The binder covered a largely helical, leucine-rich surface of a DHHA1 domain-containing protein from a Euryarchaeota archaeon, and reached across to neighboring arginines and a glycine-rich loop.

Target sequence: MEDRYWIEPDQMYAQDLEAYVNSCDRLGQEGLGLAVCLGDRDALTRAEKLLEEYTARLLEYLVGLEAKGLFAKRHIQFFYCDDASLAGSVAGTGMQFLFDQSKPVLGLSVLDGVTKVSARGTRSLIAAGLDLAAALREAASEVDGNGGGHNIASGATVPKGKEEKFLLLVDEIVARQLAPASEKAQ

Starting minibinder, 92 residues: GKLTDEEYEYFKSSLYKVVYYIMEGDFKAAKEELKDTAKEMAELKKKNPSLKNDANTKLVAIMAAVVWEMIFEGSDPSEAQMEILYLIQDNF

Modelled complex:
Amino acid sequence: MEDRYWIEPDQMYAQDLEAYVNSCDRLGQEGLGLAVCLGDRDALTRAEKLLEEYTARLLEYLVGLEAKGLFAKRHIQFFYCDDASLAGSVAGTGMQFLFDQSKPVLGLSVLDGVTKVSARGTRSLIAAGLDLAAALREAASEVDGNGGGHNIASGATVPKGKEEKFLLLVDEIVARQLAPASEKAQ
Amino acid sequence: GKLTDEEYEYFKSSLYKVVYYIMEGDFKAAKEELKDTAKEMAELKKKNPSLKNDANTKLVAIMAAVVWEMIFEGSDPSEAQMEILYLIQDNF
């Protein structure tokens, strides 16, 4: 059964994130001027601006997730991200601060021809039996995709049109991974 | 409790160095710098557990997560990259 749940609208994170995003947006409007100035300064200054700009974009997606909510199945949760380069960061940061920590999260970026998937878990889920690399590898192979990574942080590529089947398979595999030992023996 | 302005700038400056090392391809130096920063954050949180609710502490943690994602290149992170992920999840 799929459920959508809401990120709490009055979370202190949302207020703090919005203030930070507004500050970075003003800096971003100066970004063309900063890029010219960075040509005159050391690599540390370039690293500073890169991190600030990436963080601002990440925060915009997290605020947007508060409004949109996450999709859920019985044992996984997922969201769509139109920027494949950010999906992992949104998933990882969301797992730490915003999402239901009892379920791994998948971020899906639908591109031309394929969907890129970023998946994140927690150490508590790993201790309970989660192995995202195995789950994504098995599910992706069933839909002619590729999957793998680490038990806590994994990725996959899924052919266009196979996303729902892939998600259903991942949910079933995670269900088996997290099932109590007595149920596995039956 | 909350981070002082000096502590906040210290953590941000350290994360800028980590990004610099990543941009130079020196992942060993990036890991060691982030390890030092994570250890300091954990020690501060032990002394003042209410820091977990502090806005600037949360912003530093988000920046640390972004740094991790900048070095994570796909579905198969290296052992060194996994150590960085655990440092972030355990300490920030």
């Amino acid at each position: 059964m799929e459920d959508r749940y809401w990120i709490e609208p009055d979370q202190m994170y949302a207020q703090d994130l919005e203030a930070y995003v507004n500050s970075c947006d003003r800096l971003g409007q100066e970004g063309l001027g900063l890029a010219v100035c960075l040509g005159d300064r050391d690599a540390l200054t370039r690293a500073e601006k890169l991190l600030e700009e990436y963080t601002a974009r990440l925060l915009e997606y997290l605020v947007g997730l508060e409004a949109k909510g996450l999709f859920a199945k019985r044992h996984i949760q997922f969201f769509y991200c139109d920027d494949a380069s950010l999906a992992g960061s949104v998933a990882g940061t969301g797992m730490q601060f915003l999402f239901d920590q009892s379920k791994p999260v998948l971020g899906l970026s639908v591109l031309d021809g394929v969907t890129k998937v970023s998946a994140r878990g927690t150490r508590s889920l790993i201790a309970a039996g989660l192995d995202l690399a195995a789950a994504l590898r098995e599910a992706a192979s069933e839909v002619d995709g590729n999957g793998g990574g680490h038990n806590i942080a994994s990725g996959a590529t899924v052919p266009k049109g196979k996303e729902e089947k892939f998600l259903l398979l991942v949910d079933e595999i995670v269900a088996r991974q997290l099932a109590p030992a007595s149920e596995k023996a039956q | 409790g909350k981070l002082t302005d000096e502590e906040y700038e210290y953590f941000k400056s350290s994360l800028y160095k980590v990004v610099y090392y990543i941009m130079e391809g020196d992942f060993k130096a990036a890991k060691e710098e982030l390890k030092d920063t994570a250890k300091e954050m954990a020690e501060l949180k032990k002394k003042n557990p209410s820091l977990k609710n502090d806005a600037n502490t949360k912003l530093v943690a988000i920046m640390a997560a972004v740094v991790w994602e900048m070095i994570f290149e796909g579905s198969d992170p290296s052992e060194a990259q996994m150590e960085i992920l655990y440092l972030i999840q355990d300490n920030f």

All structures and binding effects were computed, and none was tested by experiment. Each candidate added edits to the best binder so far, called the reference.

The first candidate was Y8A+M23R+D90R. Binder Y8 had no stable partner, M23 lay against target A47 and L50, and D90 formed a salt bridge with target R123. Predicted affinity fell sharply, and no reliable complex emerged. An arginine facing R123 may have been repelled, though the edits were not separated.

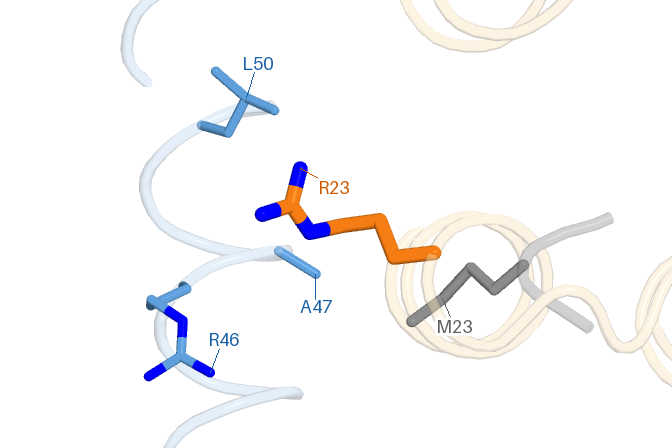
M23R beside target R46, A47 and L50, with the old side chain gray, the new one orange and target residues blue. These views use one predicted model apiece and draw its polar contacts as dashes; the text goes by what most predictions agree on, which may be fewer bonds.

Next came K17M+V66I+M82V. Binder K17 grazed target L44, V66 on helix 4 touched target L51 and Y54, and V82's predecessor, methionine, met target H150 from helix 5. This candidate was predicted to bind better and became the reference. In a shifted pose, M17 settled against L44, I66 additionally reached target T55 and L58, and V82 kept H150. Binder E79 gained a hydrogen bond to that histidine, while W68 and F72 loosened from target R120. Isoleucine's extra carbon plausibly filled the hydrophobic surface more fully.

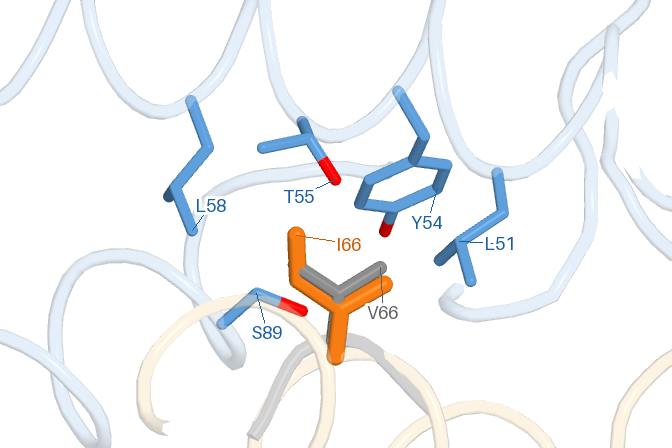
V66I among target L51, Y54, T55 and L58, with the old binder overlaid on the new pose.

Y16R+L59F changed a helix 1 tyrosine that touched target E48, L51 and E52, hydrogen bonding to E52, and a helix 4 leucine that skimmed target T55 and L59. The predicted effect was negative. R16 formed a salt bridge with E48 and F59 pressed closer to the leucine's neighbors, but binder positions 16 and 67 both lost L51. The charge pair apparently could not replace the tyrosine's packing and hydrogen bond.

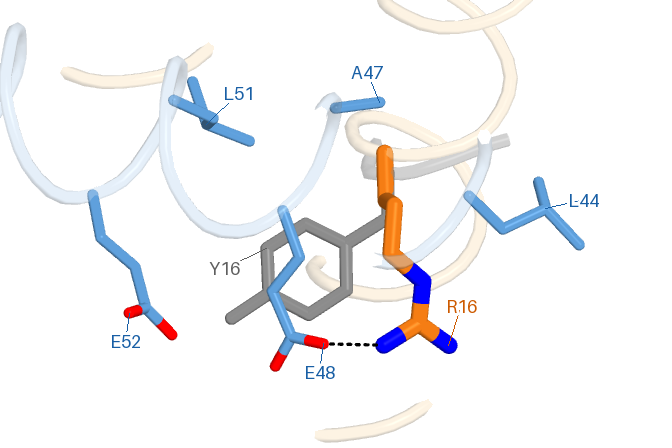
Y16R near target E48, L51 and E52.

L59F+L85E+D90N altered that leucine again, along with binder L85, which brushed target I152, and D90, the partner of target R123. It was predicted to bind far worse. F59 rested on target T55, neither E85 nor N90 held a contact, and binder E79 and Y86 let go of target H150 and I152. Removing a salt bridge while placing charge near an isoleucine probably unsettled helix 5.

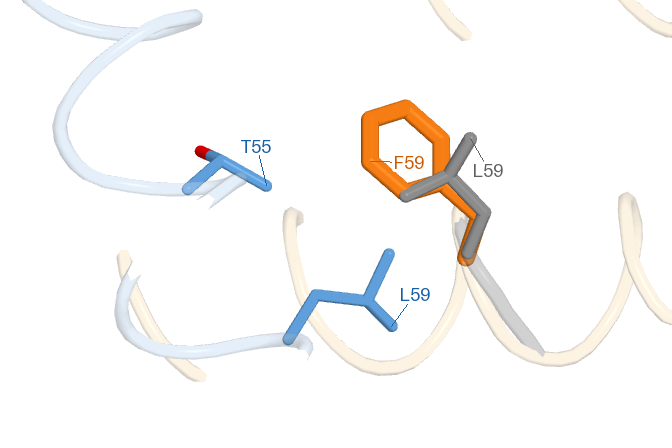
L59F beside target T55 and L59, with the old binder overlaid on the new pose.

In F72L+Q89M, both original residues made only glancing contact, F72 with target R120 and Q89 with target Q96 and R123. Predicted affinity rose, and both edits were carried forward. The pose adjusted, with L72 still marginal and M89, on helix 5, now against target I152. That hydrophobic contact seemed the likelier source of the gain.

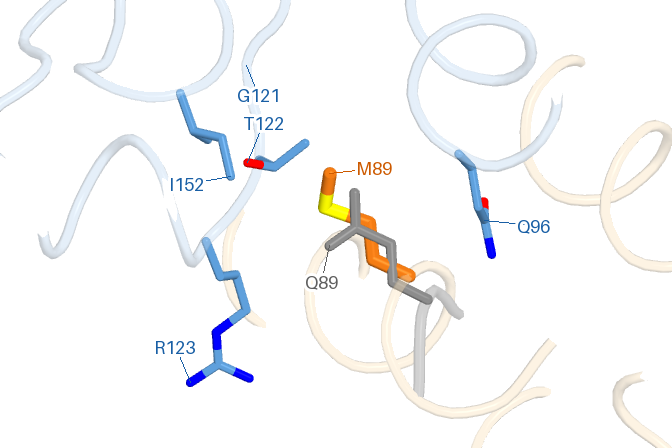
Q89M with target Q96, R123 and I152.

Y16L+L72M+D76E replaced the tyrosine over target E48, L51 and E52, the leucine near target R120, and a loop aspartate against target G149. The combination was predicted to be damaging. L16 kept E48 and L51 but lost E52, M72 found no partner, and E76 added target G148. Binder A61 and V67 also slipped off target F97 and L51, respectively. Leucine's shorter reach and lack of a hydroxyl may have mattered.

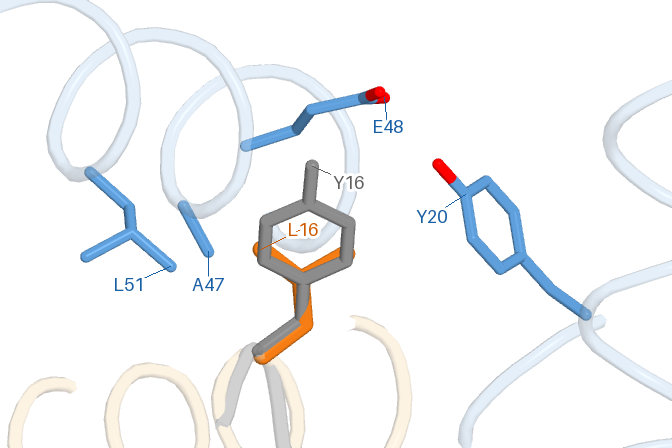
Y16L near target A47, E48 and L51, with the old binder overlaid on the new pose.

I22V+D76E+D90R involved binder I22, which had no lasting target contact, D76 beside target G149, and D90, paired with target R123. The predicted effect was strongly negative, and the binder could not be placed with confidence. Charge reversal opposite R123 was again a reasonable suspect.

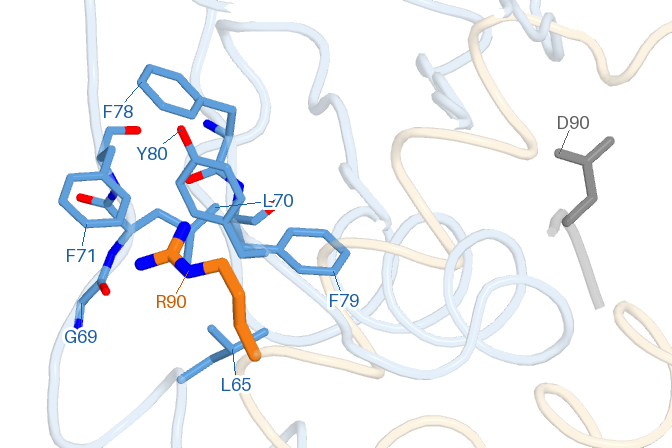
D90R with target L65, L70, F71 and F79, the candidate overlaid on the earlier design's pose.

Y16R+D76S+I88V edited the tyrosine bonded to target E52, the aspartate on target G149, and an isoleucine at the edge of target Q96. Predicted affinity fell. R16 paired with target E48 but gave up L51 and E52, S76 eased away from G149, and V88 stayed peripheral. Binder V67 again lost L51, suggesting that the tyrosine helped seat helix 4 as well.

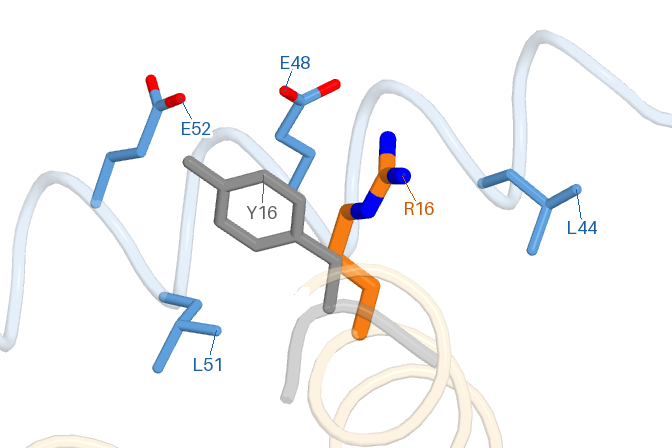
Y16R beside target L44, E48, L51 and E52.

With E33L+A65T+E69D, binder E33 on helix 2 had no stable target contact, A65 grazed target T93, and E69 lay on target G88 and S89 while bridging to R120. The edits were predicted to be advantageous and entered the reference. T65 now rested on T93, and D69 kept the salt bridge while adding hydrogen bonds to S89, including its backbone. Binder M23 lost target L50 as the pose moved. The shorter acid may have fitted this polar site more closely, with threonine filling space alongside.

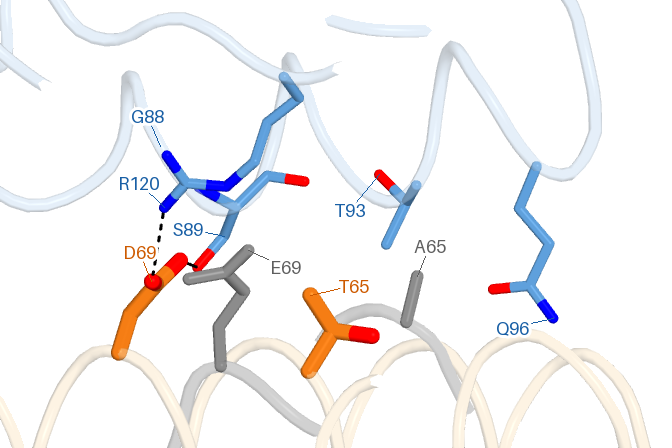
E69D and A65T with target G88, S89, T93 and R120.

E24V+I66S changed a glutamate that skimmed target A43 and the isoleucine spanning target L51, Y54, T55 and L58. This candidate was predicted to bind much worse. V24 held no contact, S66 retained only Y54, and binder T65 and M70 lost target T93 and L50. A small polar side chain probably left the hydrophobic center underfilled.

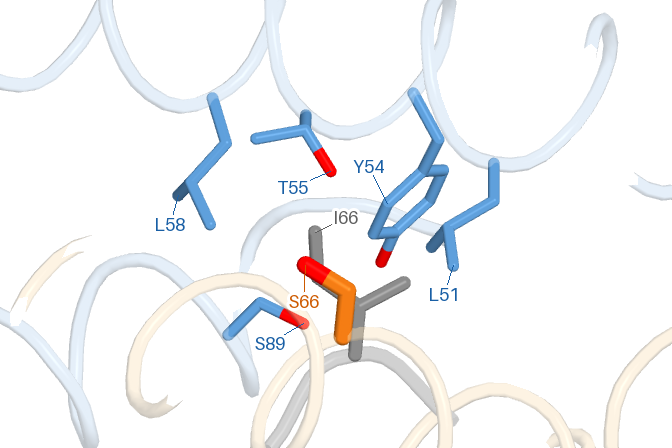
I66S among target L51, Y54, T55 and L58.

In L15I+Y20V+D69Q, binder L15 had lightly touched target L51, Y20 had covered target A43 and L44, and D69 had bonded to target S89 and R120. Predicted affinity dropped steeply, with no dependable pose to inspect. Glutamine's lack of charge and valine's small surface were both plausible causes.

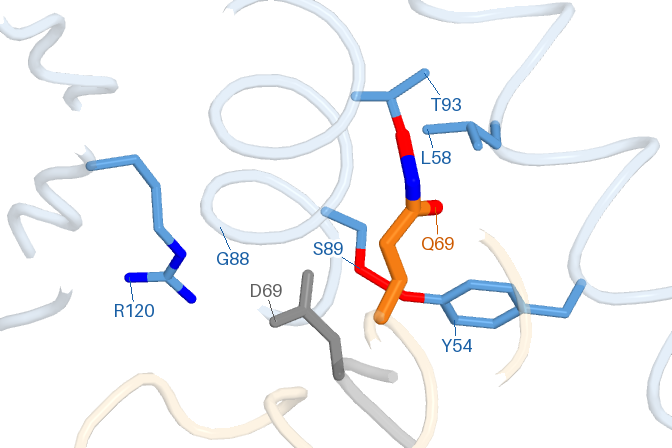
D69Q near target G88, S89 and R120.

W68E+E79T replaced a helix 4 tryptophan that brushed target R120 and A153, and the glutamate hydrogen bonded to target H150. The pair was predicted to be severely damaging. No convincing complex resulted, so contacts could not explain why; losing the histidine bond, or the tryptophan's bulk within the binder, may have contributed.

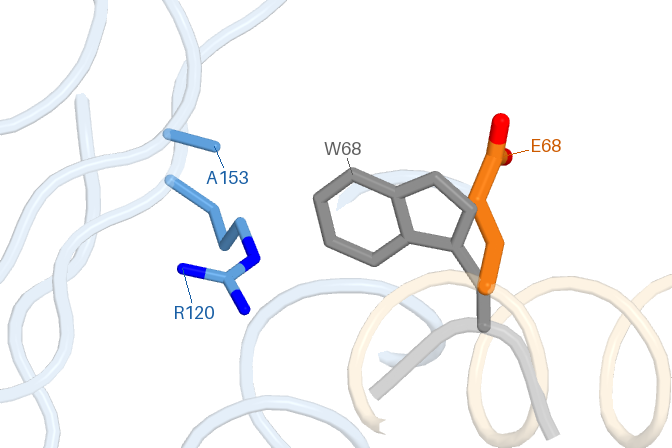
W68E with target R120 and A153, the candidate overlaid on the earlier design's pose.

Y16R+I66T+M89F changed the tyrosine and isoleucine that shared target L51, plus the methionine on target I152. It was predicted to bind far worse. R16 bridged to target E48, and F89 touched target Q96 and I152, but T66 kept only target Y54, and binder positions 16, 66 and 67 all left L51. Uncovering that leucine likely outweighed the additions.

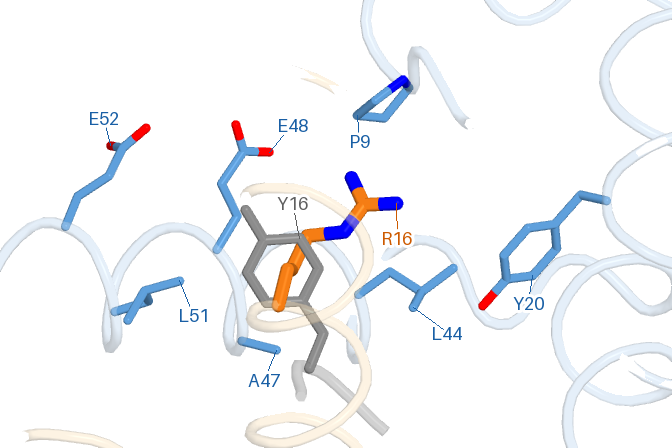
Y16R beside target A47, E48, L51 and E52.

In E7Q+V82E, binder E7 had no regular partner, while V82 sat against target H150. The predicted effect was strongly negative. Q7 stayed unengaged and E82 only grazed the histidine. Despite new contacts along helix 5, including a hydrogen bond from Y86 to target N151, binder T65, D76 and E79 lost target T93, G149 and H150, respectively. Another acid near D76 and E79 may have disturbed their arrangement.

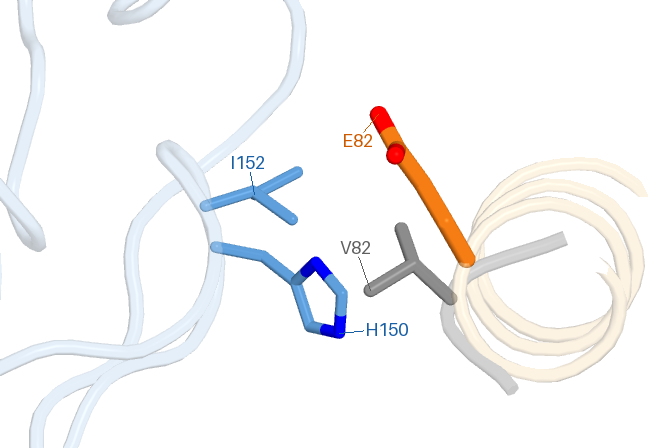
V82E with target H150 and I152.

Y10R+V82E combined the same edit opposite target H150 with replacement of a helix 1 tyrosine lying on target L27 and Q29. Predicted affinity fell a long way. R10 scarcely reached those residues. E82 stayed against H150 and binder M23 regained target L50, yet T65, D76 and E79 lost the same contacts as before. The repetition pointed toward V82E, without isolating it.

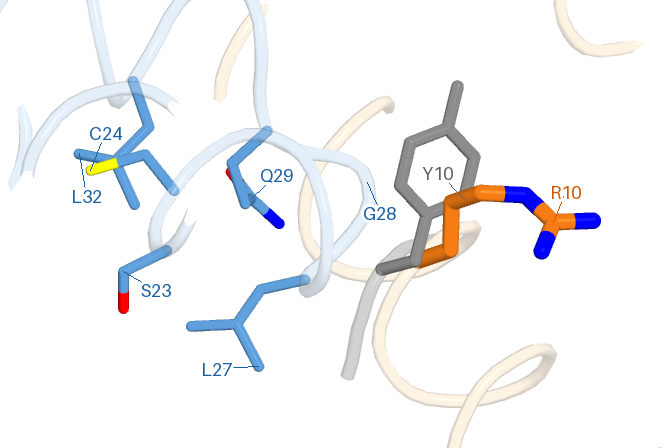
Y10R near target L27, Q29 and L32.

Y8E+Y10E+Y86R exchanged binder Y8, which had no steady partner, Y10 on target L27 and Q29, and Y86 on target R123 and I152. The set was predicted to be highly damaging, and the binding arrangement was uncertain. Lost aromatic packing and a positive charge beside R123 offered possible explanations.

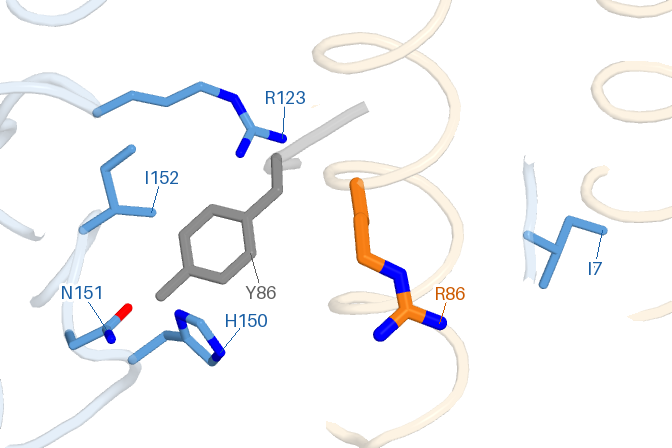
Y86R with target R123, H150, N151 and I152.

Y20D+E40R+I88M altered the tyrosine on target A43 and L44, an unengaged helix 2 glutamate, and the isoleucine bordering target Q96. This candidate was predicted to bind much worse. In a shifted pose, D20 touched target A47 instead, R40 and M88 gained nothing, and binder I62 and T65 lost target F97 and T93. A short acid was probably a poor cover for the nonpolar patch.

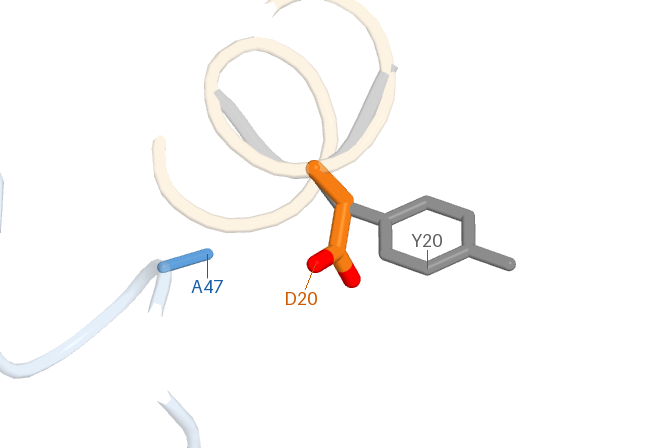
Y20D beside target A47, with the old binder overlaid on the new pose.

The best design overall therefore carried K17M+E33L+A65T+V66I+E69D+F72L+M82V+Q89M and was predicted to bind far better than the start, in a confidently modeled complex.

Final sequence: GKLTDEEYEYFKSSLYMVVYYIMEGDFKAAKELLKDTAKEMAELKKKNPSLKNDANTKLVAIMATIVWDMILEGSDPSEAQVEILYLIMDNF

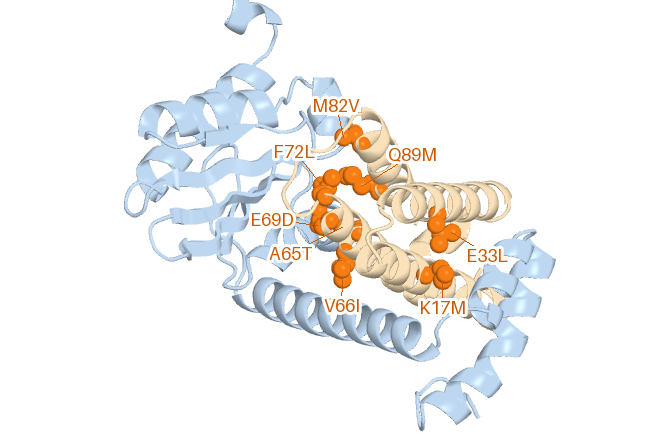
The whole final complex, with the target pale blue, the binder pale orange and side chains that differ from the start as orange spheres.

The predictions favored a hydrophobic center over target L51, Y54 and L58, built from isoleucine at binder position 66 and supported by V19, I62, M63, V67 and M70. On binder helix 1, they favored tyrosines at 10, 16 and 20, with Y16 both covering target L51 and bonding to target E52. On helix 4, they favored aspartate at 69 for target S89 and R120, together with threonine at 65 against target T93. Helix 5 fared best with acids at 79 and 90 facing target H150 and R123, valine at 82 on that histidine, and Y86 and M89 around target I152.

Because edits always came in groups, these individual preferences remained inferences. The predictions argued against small polar residues at binder position 66, an acid at 82, neutralizing 69 or 90, reversing the charge at 90, and trading an interface tyrosine for a smaller or charged residue, even when that bought a salt bridge.